Redesigning a nanobody against a DUF1292 domain-containing protein

The target is a DUF1292 domain-containing protein, or possibly one domain of it: MQITTASLIVNPCDDEYDDMALLCCHSEDGELFSLTRFPDENEVEITIRDDKTHTVSSLKVTFSAERLLVEIDPADGNELDGHKVFEIHHSTSADELRDVEETLQIILENVGTYVSEIA

The starting nanobody, numbered sequentially like the target, is: QVQLQESGGGLVQAGGSLRLSCAASGNTSGILFTGWYRQAPGKEREFVASIFGQGSTSYADSVKGRFTISRDNAKNTVYLQMNSLKPEDTAVYYCAVTELTGPRRPSFTKYWGQGTQVTVSS

Predicted structure:
């Protein structure tokens, strides 16, 4: 699944929602992509197309200045329209990239693999 | 719990301009994305523009360069400036927000306004 967005939006700790960590964006088609993590759980919730939500217990996320790559187990892809790879092309401003990286590390703690391609 | 009120629609000749407004009331603190969508007769609703984050914007290809979305945070209002209007822009225009809602486990909820008619005559 390929997505283009102007910016990634993050919140590393939403105290209104049990300290949930959030990454989300709006595609150029006006659809949602999100990753959410509750710190007391050992899974990440993925939402696509505003309403298709599935939790995964393993994923790999690669993040660069222009790309976010999310890879899940093929079996989990059945609940996400058969997609096992989500490639998000983003134009997040340089001064926000550190906040995105820090939030991804929180989202993936003990659940996934984080690969940084930020220089 | 967010309520949206669109205004600014009407009849305009091709080449003309209109400015749509979407005023949000209620608890607006959870709003992540605000956008405009449109639906022409016999067609599915389609994305027009959105504004989010620190003022990042997205536009459908059919409106790029002609439409501008903007936000006035003091008034909780989002605007769509539509220039160089064409007959194919004729539709009901809907404001929508995407927000986190729920008392315990949040979900992403999309709230829609009532719509405002835009008619572009040739």

All structures and changes in binding described here are computed predictions, with no measurement to confirm them.

What does L100K, in the binder's CDR3, do? It is predicted to be deleterious, so Leu100 stays. Lysine keeps leucine's packing and backbone hydrogen bond with target Tyr17, and adds packing on Met20 and a salt bridge to Asp14. However, the binder shifts, and its framework Phe47 leaves target Glu28 and Asp29. Losses elsewhere may outweigh the local gain.

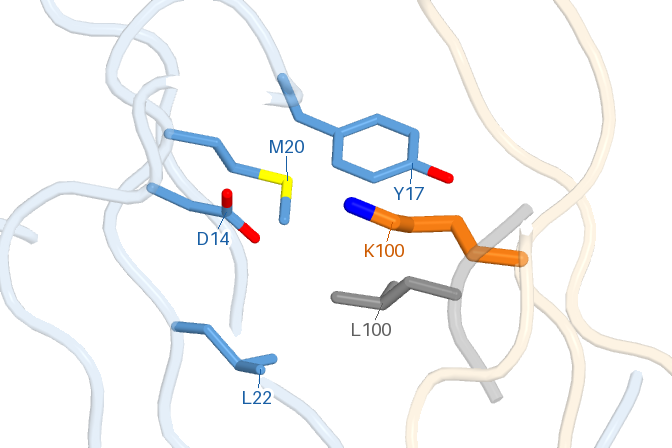
L100K is shown with the old side chain in gray, the new one in orange, and target Asp14, Tyr17, Met20 and Leu22 in blue. Only one of the repeated predictions is pictured each time, with dashes for its possible hydrogen bonds; only those that persist from model to model count as bonds in the text.

How do G53D and S56R in CDR2 fare with G102Y and F108L in CDR3? They are expected to hurt badly and are dropped. Binder Phe108 originally lies against the target's strand residues Leu22, Leu32 and Ser34, while the other three positions only graze the target. The mutant cannot be placed reliably. Losing the ring is a plausible cause, though replacing glycines could also strain the loops.

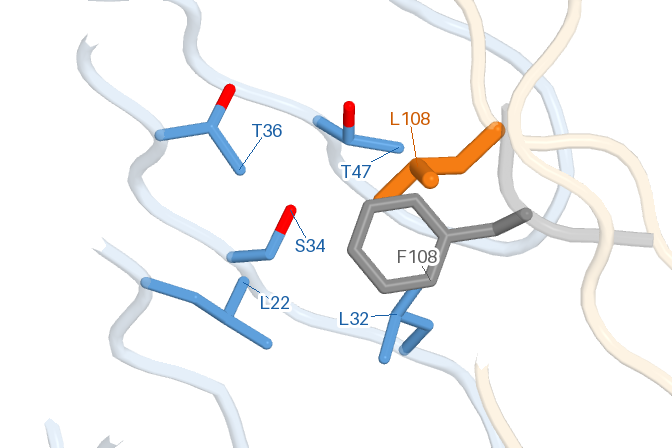
F108L is shown with target Leu22, Leu32 and Ser34.

What about F108Q alone? It is predicted to be strongly deleterious, again leaving no dependable binding arrangement, and the starting design stands. This mutant isolates binder position 108: a flexible polar amide is probably a poor substitute for an aromatic ring against the target's leucines.

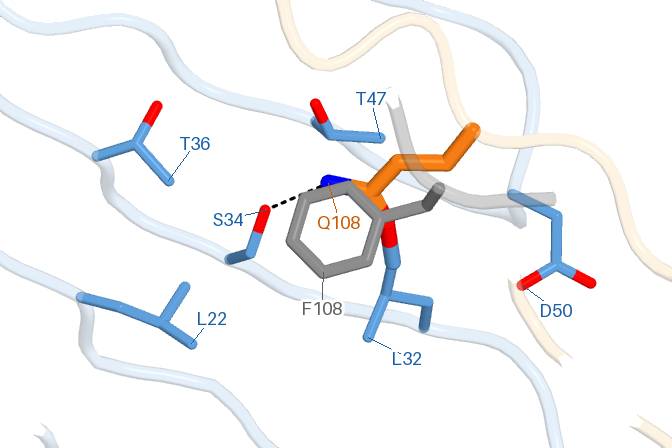
F108Q is shown with target Leu22, Leu32, Ser34 and Thr47.

Does T101Q in CDR3 make a difference? The modelled interface improves, making this the best design so far. Threonine and glutamine both merely brush target Tyr17, so the local contacts do not explain why. Elsewhere, binder Ser50 gains packing on target His26, binder Thr98 meets target Leu32, and binder Arg105 pairs with target Glu43, although binder Pro106 loses some packing.

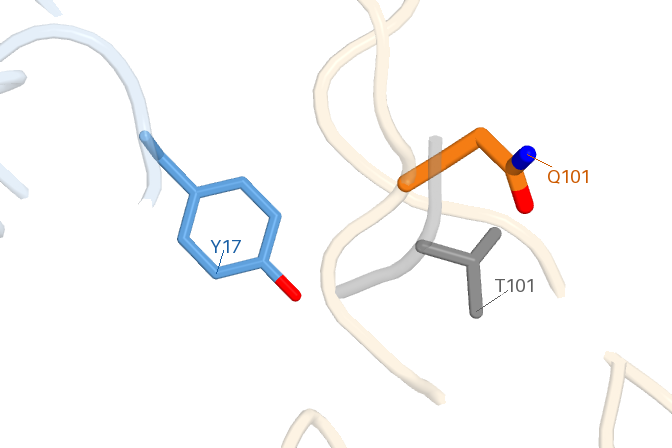
T101Q is shown beside target Tyr17.

With Gln101 in place, what follows from R104Y, R105K, P106G and K110R in CDR3? The set is expected to hurt greatly and is discarded. Beforehand, binder Arg104 forms salt bridges with target Asp18, Asp40 and Glu41, binder Arg105 with target Glu41 and Glu43, and binder Lys110 with target Asp50. The mutant has no reliable placement. Less positive charge and a floppier loop could both contribute.

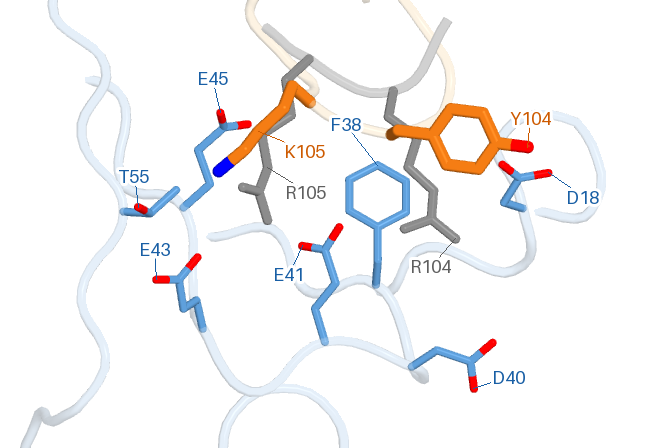
R104Y and R105K are shown with target Asp18, Phe38, Asp40, Glu41 and Glu43.

What happens with S58N in CDR2? It is predicted to be neutral and is not kept. Serine hardly reaches the target, whereas asparagine hydrogen-bonds to the backbone of target Ala6, His26 and Ser27 and rests on Glu28. Other changes may offset this, including the separation of binder Phe33 from target Ile9.

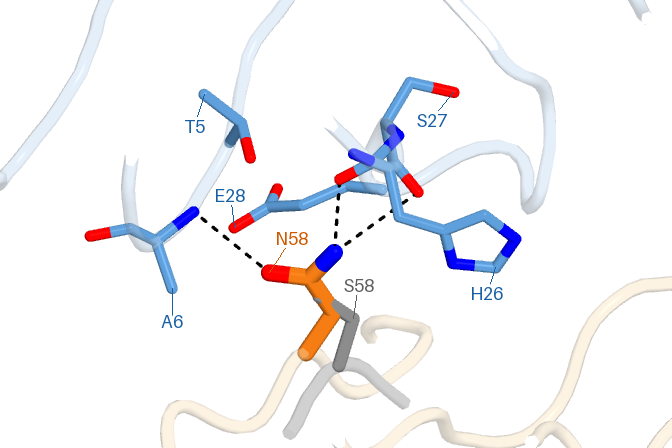
S58N is shown with target Ala6, His26, Ser27 and Glu28.

How does the design respond to F33L in CDR1? The modelled interface deteriorates sharply, so Phe33 stays. Its ring spans target Ile9, Cys24, Cys25, His26 and Leu32, but leucine reaches only His26, and the binder moves. In this background, the smaller side chain seems to leave too much of the patch uncovered.

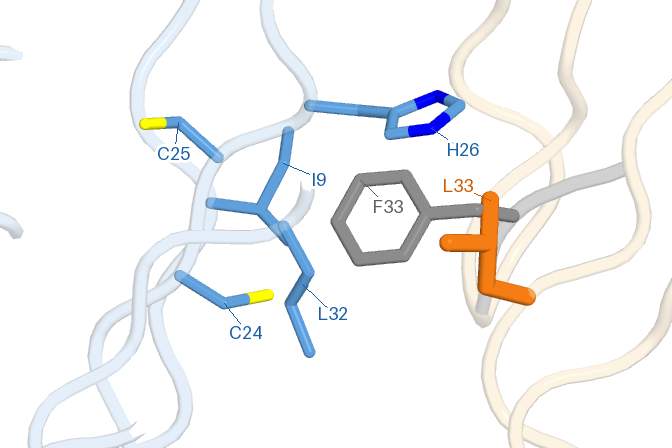
F33L is shown with target Ile9, Cys24, Cys25, His26 and Leu32.

What if G53I and S56A in CDR2 accompany L100F and S107K in CDR3? Together they are expected to hurt, and none is retained. Binder Ser107 hydrogen-bonds to target Thr36 and Glu45, while lysine finds no stable partner. Binder Phe100 stays on target Tyr17 and trades Leu22 for Met20, and the CDR2 substitutions make little contact. Binder Phe33 also loses much of its packing, so the blame cannot be assigned to one site.

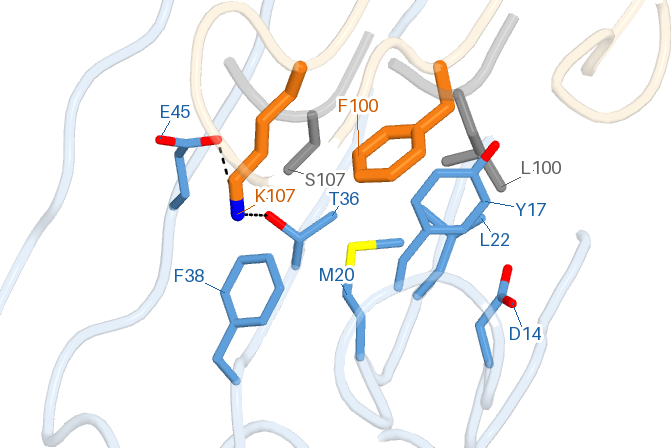
S107K and L100F are shown with target Tyr17, Met20, Leu22, Thr36 and Glu45.

Where do F33Y, S107V, F108I and K110T lead? This mutant is predicted to be highly deleterious and is set aside. Binder Val107 lacks serine's hydrogen bonds, Ile108 loses target Leu22, Cys24 and Ser34, and binder Thr110 gives up the salt bridge to target Asp50. The binder repositions, with its Tyr33 and Thr110 both hydrogen-bonding to target His26. That also brings binder Glu44 near target Glu28, where like charges probably repel.

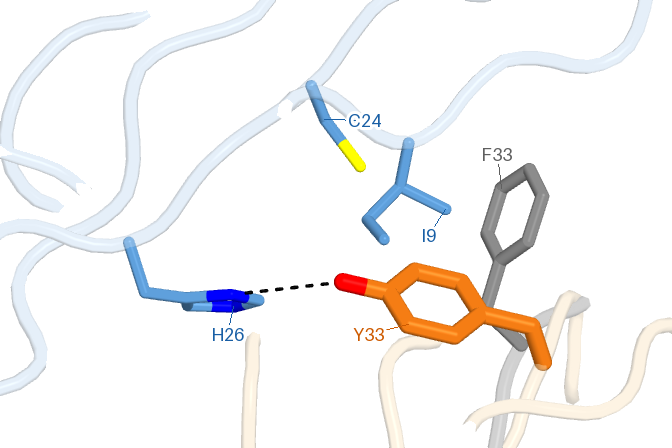
F33Y is shown with target Ile9, Cys24 and His26, with the old binder laid onto the new pose.

How does G102P pair with F108Y in CDR3? The modelled interface deteriorates greatly, and the pair is dropped. Binder Pro102 settles against target Tyr17. Binder Tyr108 hydrogen-bonds to target Ser34 and reaches Thr47 but leaves Leu22 and Cys24, while binder Ser50 and Phe52 lose packing on target His26. Proline may restrict a loop that needs glycine's freedom, but neither substitution is tested alone.

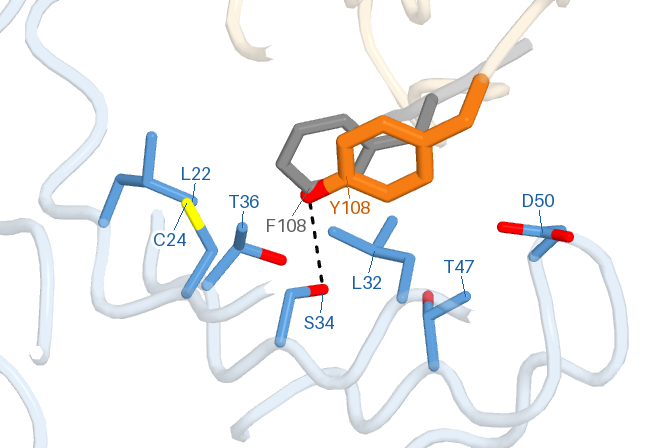
F108Y is shown with target Leu22, Cys24, Leu32, Ser34 and Thr47.

What comes of combining Q54N with S58N in CDR2? The pair is expected to hurt severely, leaving the T101Q mutant as the best design so far. Binder Asn58 bonds to the backbone of target Ala6 and His26, and binder Asn54 skims target Ile9, where glutamine had no steady contact. Meanwhile binder Phe33 loses target Ile9, Cys24 and Cys25. Since S58N alone is neutral, Asn54 or its pairing with Asn58 may disturb the packing around that ring.

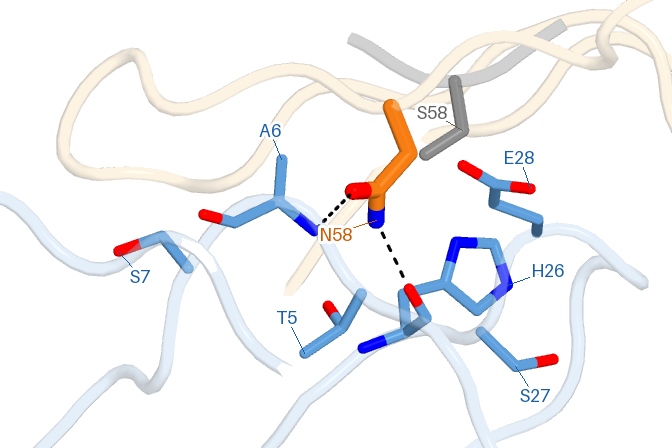
S58N is shown with target Thr5, Ala6, Ser7 and His26.

And if F33L, Q54N, S58N and S107R are made together? The combination is predicted to be beneficial, and all four join Gln101 in the best design so far. Binder Leu33 again touches only target His26, but the framework's Tyr37 and Phe47 now engage that histidine too, and binder Leu32 covers target Cys24. Binder Asn58 lies against target His26 and hydrogen-bonds to Thr5 and the Ala6 backbone.

Binder Asn54 still makes scant contact, and Arg107 loses serine's hydrogen bonds without finding a steady partner, so their roles are unexplained. Substitutions that hurt separately can help in company, perhaps here because a smaller residue 33 lets its neighbours settle differently.

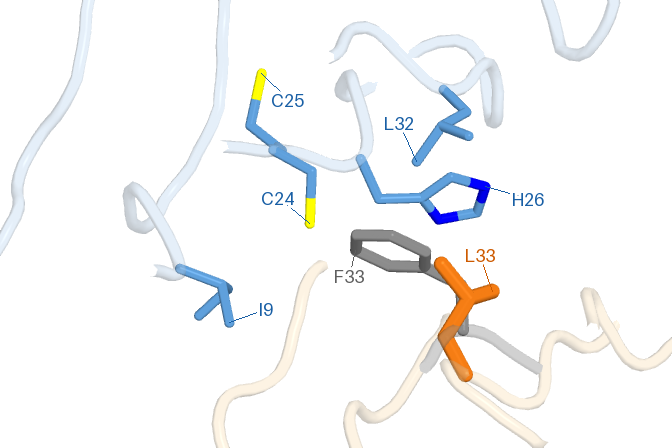
F33L is shown beside target Ile9, Cys24, His26 and Leu32.

What is the effect of S50W in CDR2 with P106V in CDR3? The modelled interface deteriorates markedly, and neither is kept. Tryptophan spreads over target Ile9, Cys24, Cys25 and His26, but serine's hydrogen bond to His26 disappears, as does the one from binder Tyr37. Valine keeps target Phe38, loses Met20 and makes a backbone hydrogen bond to Glu45. The binder shifts, suggesting that the bulky indole may crowd the site.

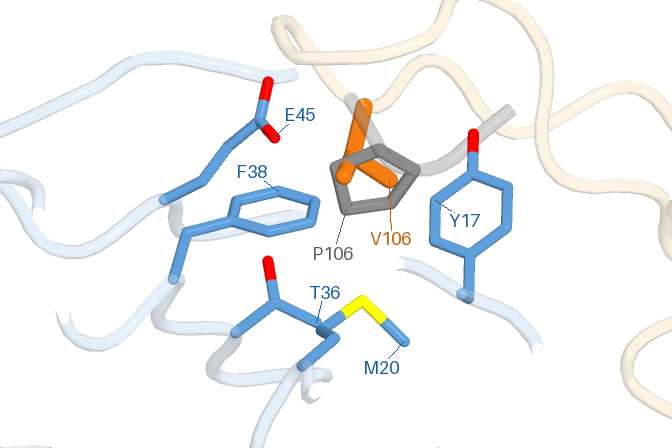
P106V is shown with target Met20, Phe38 and Glu45.

Does S29Y in CDR1 change anything? It is predicted to be neutral, and Ser29 remains. Tyrosine leans on target Glu16, which serine scarcely reaches. Packing against a charged loop residue may bury too little nonpolar surface to matter.

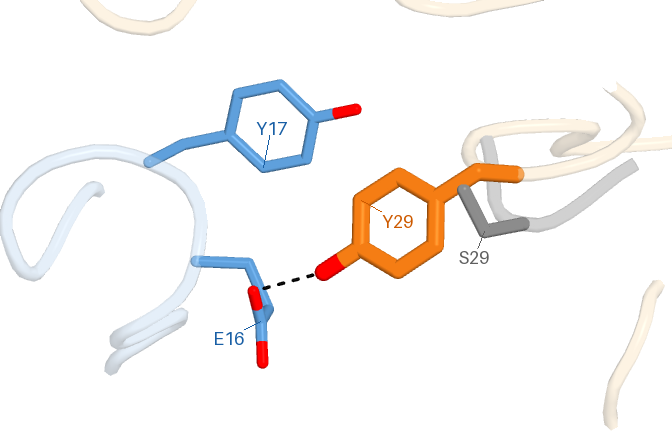
S29Y is shown with target Glu16 and Tyr17.

How do S56A, L100V, F108Y and K110I work out? They are expected neither to help nor to hurt, and are not carried forward. Binder Ala56 remains marginal, Val100 preserves the contacts with target Tyr17, and binder Tyr108 adds a hydrogen bond to target Ser34. Binder Ile110 replaces the salt bridge to target Asp50 with packing, while binder Arg107 gains a bridge to target Glu45. Gains and losses may simply cancel.

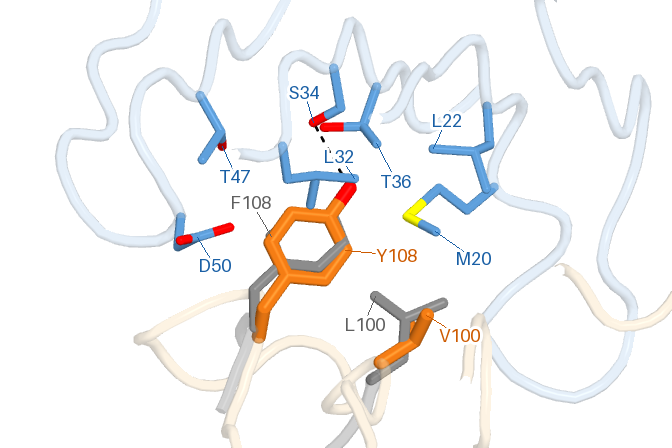
F108Y and L100V are shown with target Met20, Leu22, Leu32, Ser34 and Thr47.

What does L32F in the binder's CDR1 bring? It is predicted to be deleterious, so the leucine stays. The ring keeps target Cys24 and adds Leu22, but binder Asn58 loses its hydrogen bond to target Ala6 and its packing on His26. Extra bulk in CDR1 seems to come at the expense of CDR2's fit.

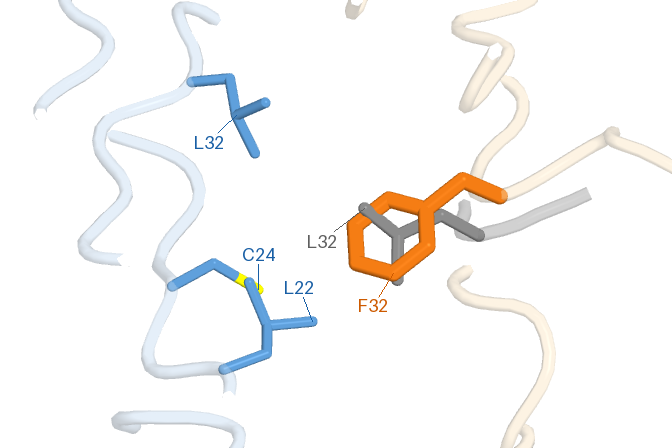
L32F is shown with target Leu22, Cys24 and Leu32.

What about F52Y in CDR2 with L100F in CDR3? They are expected to hurt substantially and are dropped. Binder Phe52 covers target Ile9, Cys24, Cys25 and His26, much as binder Phe33 once did. Tyrosine bonds to the target's His26 backbone but stops packing on Cys25 and His26. Binder Phe100 reaches target Met20 and Phe38 yet loses its backbone hydrogen bond to Tyr17. Either trade could be responsible.

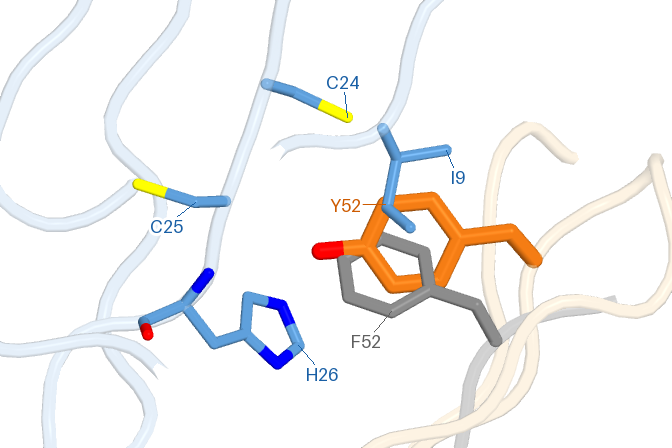
F52Y is shown with target Ile9, Cys24, Cys25 and His26.

How does T98I combine with F108Y in CDR3? The modelled interface improves, and both are kept. Threonine only grazes target Leu32, whereas the larger, nonpolar isoleucine rests against both it and Asp50. Binder Tyr108 preserves the ring's contacts with target Leu32, Ser34 and Thr47 and adds a hydrogen bond to Ser34. These gains apparently outweigh the salt bridges lost to target Asp40 and Glu41, though neither substitution can be credited alone.

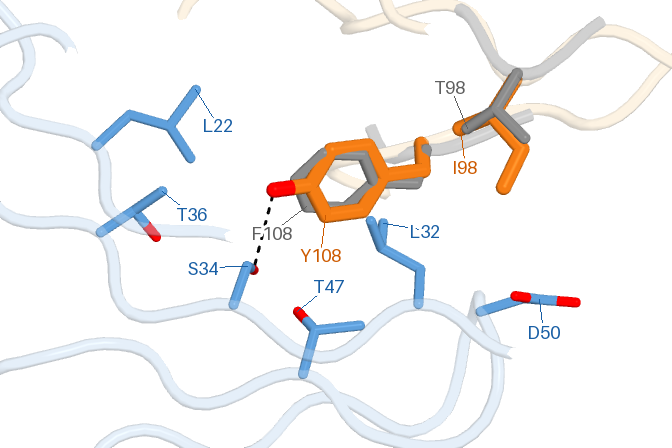
F108Y and T98I are shown with target Leu32, Ser34, Thr47 and Asp50.

The best design overall carries F33L, Q54N, S58N, T98I, T101Q, S107R and F108Y, and is predicted to bind far better than the starting nanobody: QVQLQESGGGLVQAGGSLRLSCAASGNTSGILLTGWYRQAPGKEREFVASIFGNGSTNYADSVKGRFTISRDNAKNTVYLQMNSLKPEDTAVYYCAVIELQGPRRPRYTKYWGQGTQVTVSS

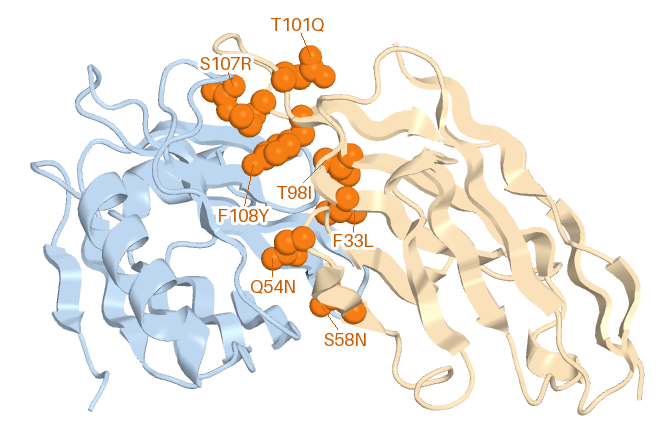
The final complex is shown with the target in pale blue, the binder in pale orange, and the side chains that differ from the start as orange spheres.

What, then, does this target want from a binder? The predictions favor close packing over its strand residues Ile9, Cys24, Cys25, His26 and Leu32, with polar partners for the histidine. Binder Phe52 provides broad cover, assisted by leucines at 32 and 33. Small Ser50 and framework Tyr37 hydrogen-bond to target His26, binder Phe47 lies along target Glu28 to Gly30, and binder Asn58 reaches target Thr5 and Ala6. Binder Leu33, Asn54 and Asn58 are favored only in the combination that includes Arg107.

In CDR3, the predictions favor an aromatic ring at 108 over target Leu32 and Ser34, with tyrosine doing well alongside binder Ile98. They also favor an aliphatic residue at 100 against target Tyr17, and glutamine at 101. Binder Arg105, Arg107 and Lys110 complement target Glu45 and Asp50, although individual salt bridges appear exchangeable.

The predictions argue against removing the ring at 108, placing lysine at 100 or enlarging residue 32 to phenylalanine. Less certainly, since they come with other substitutions, they disfavor tryptophan at 50, tyrosine at 52, phenylalanine at 100 and replacing Gly102. A new contact is no assurance of a predicted gain, so each substitution is best judged by what happens across the whole interface.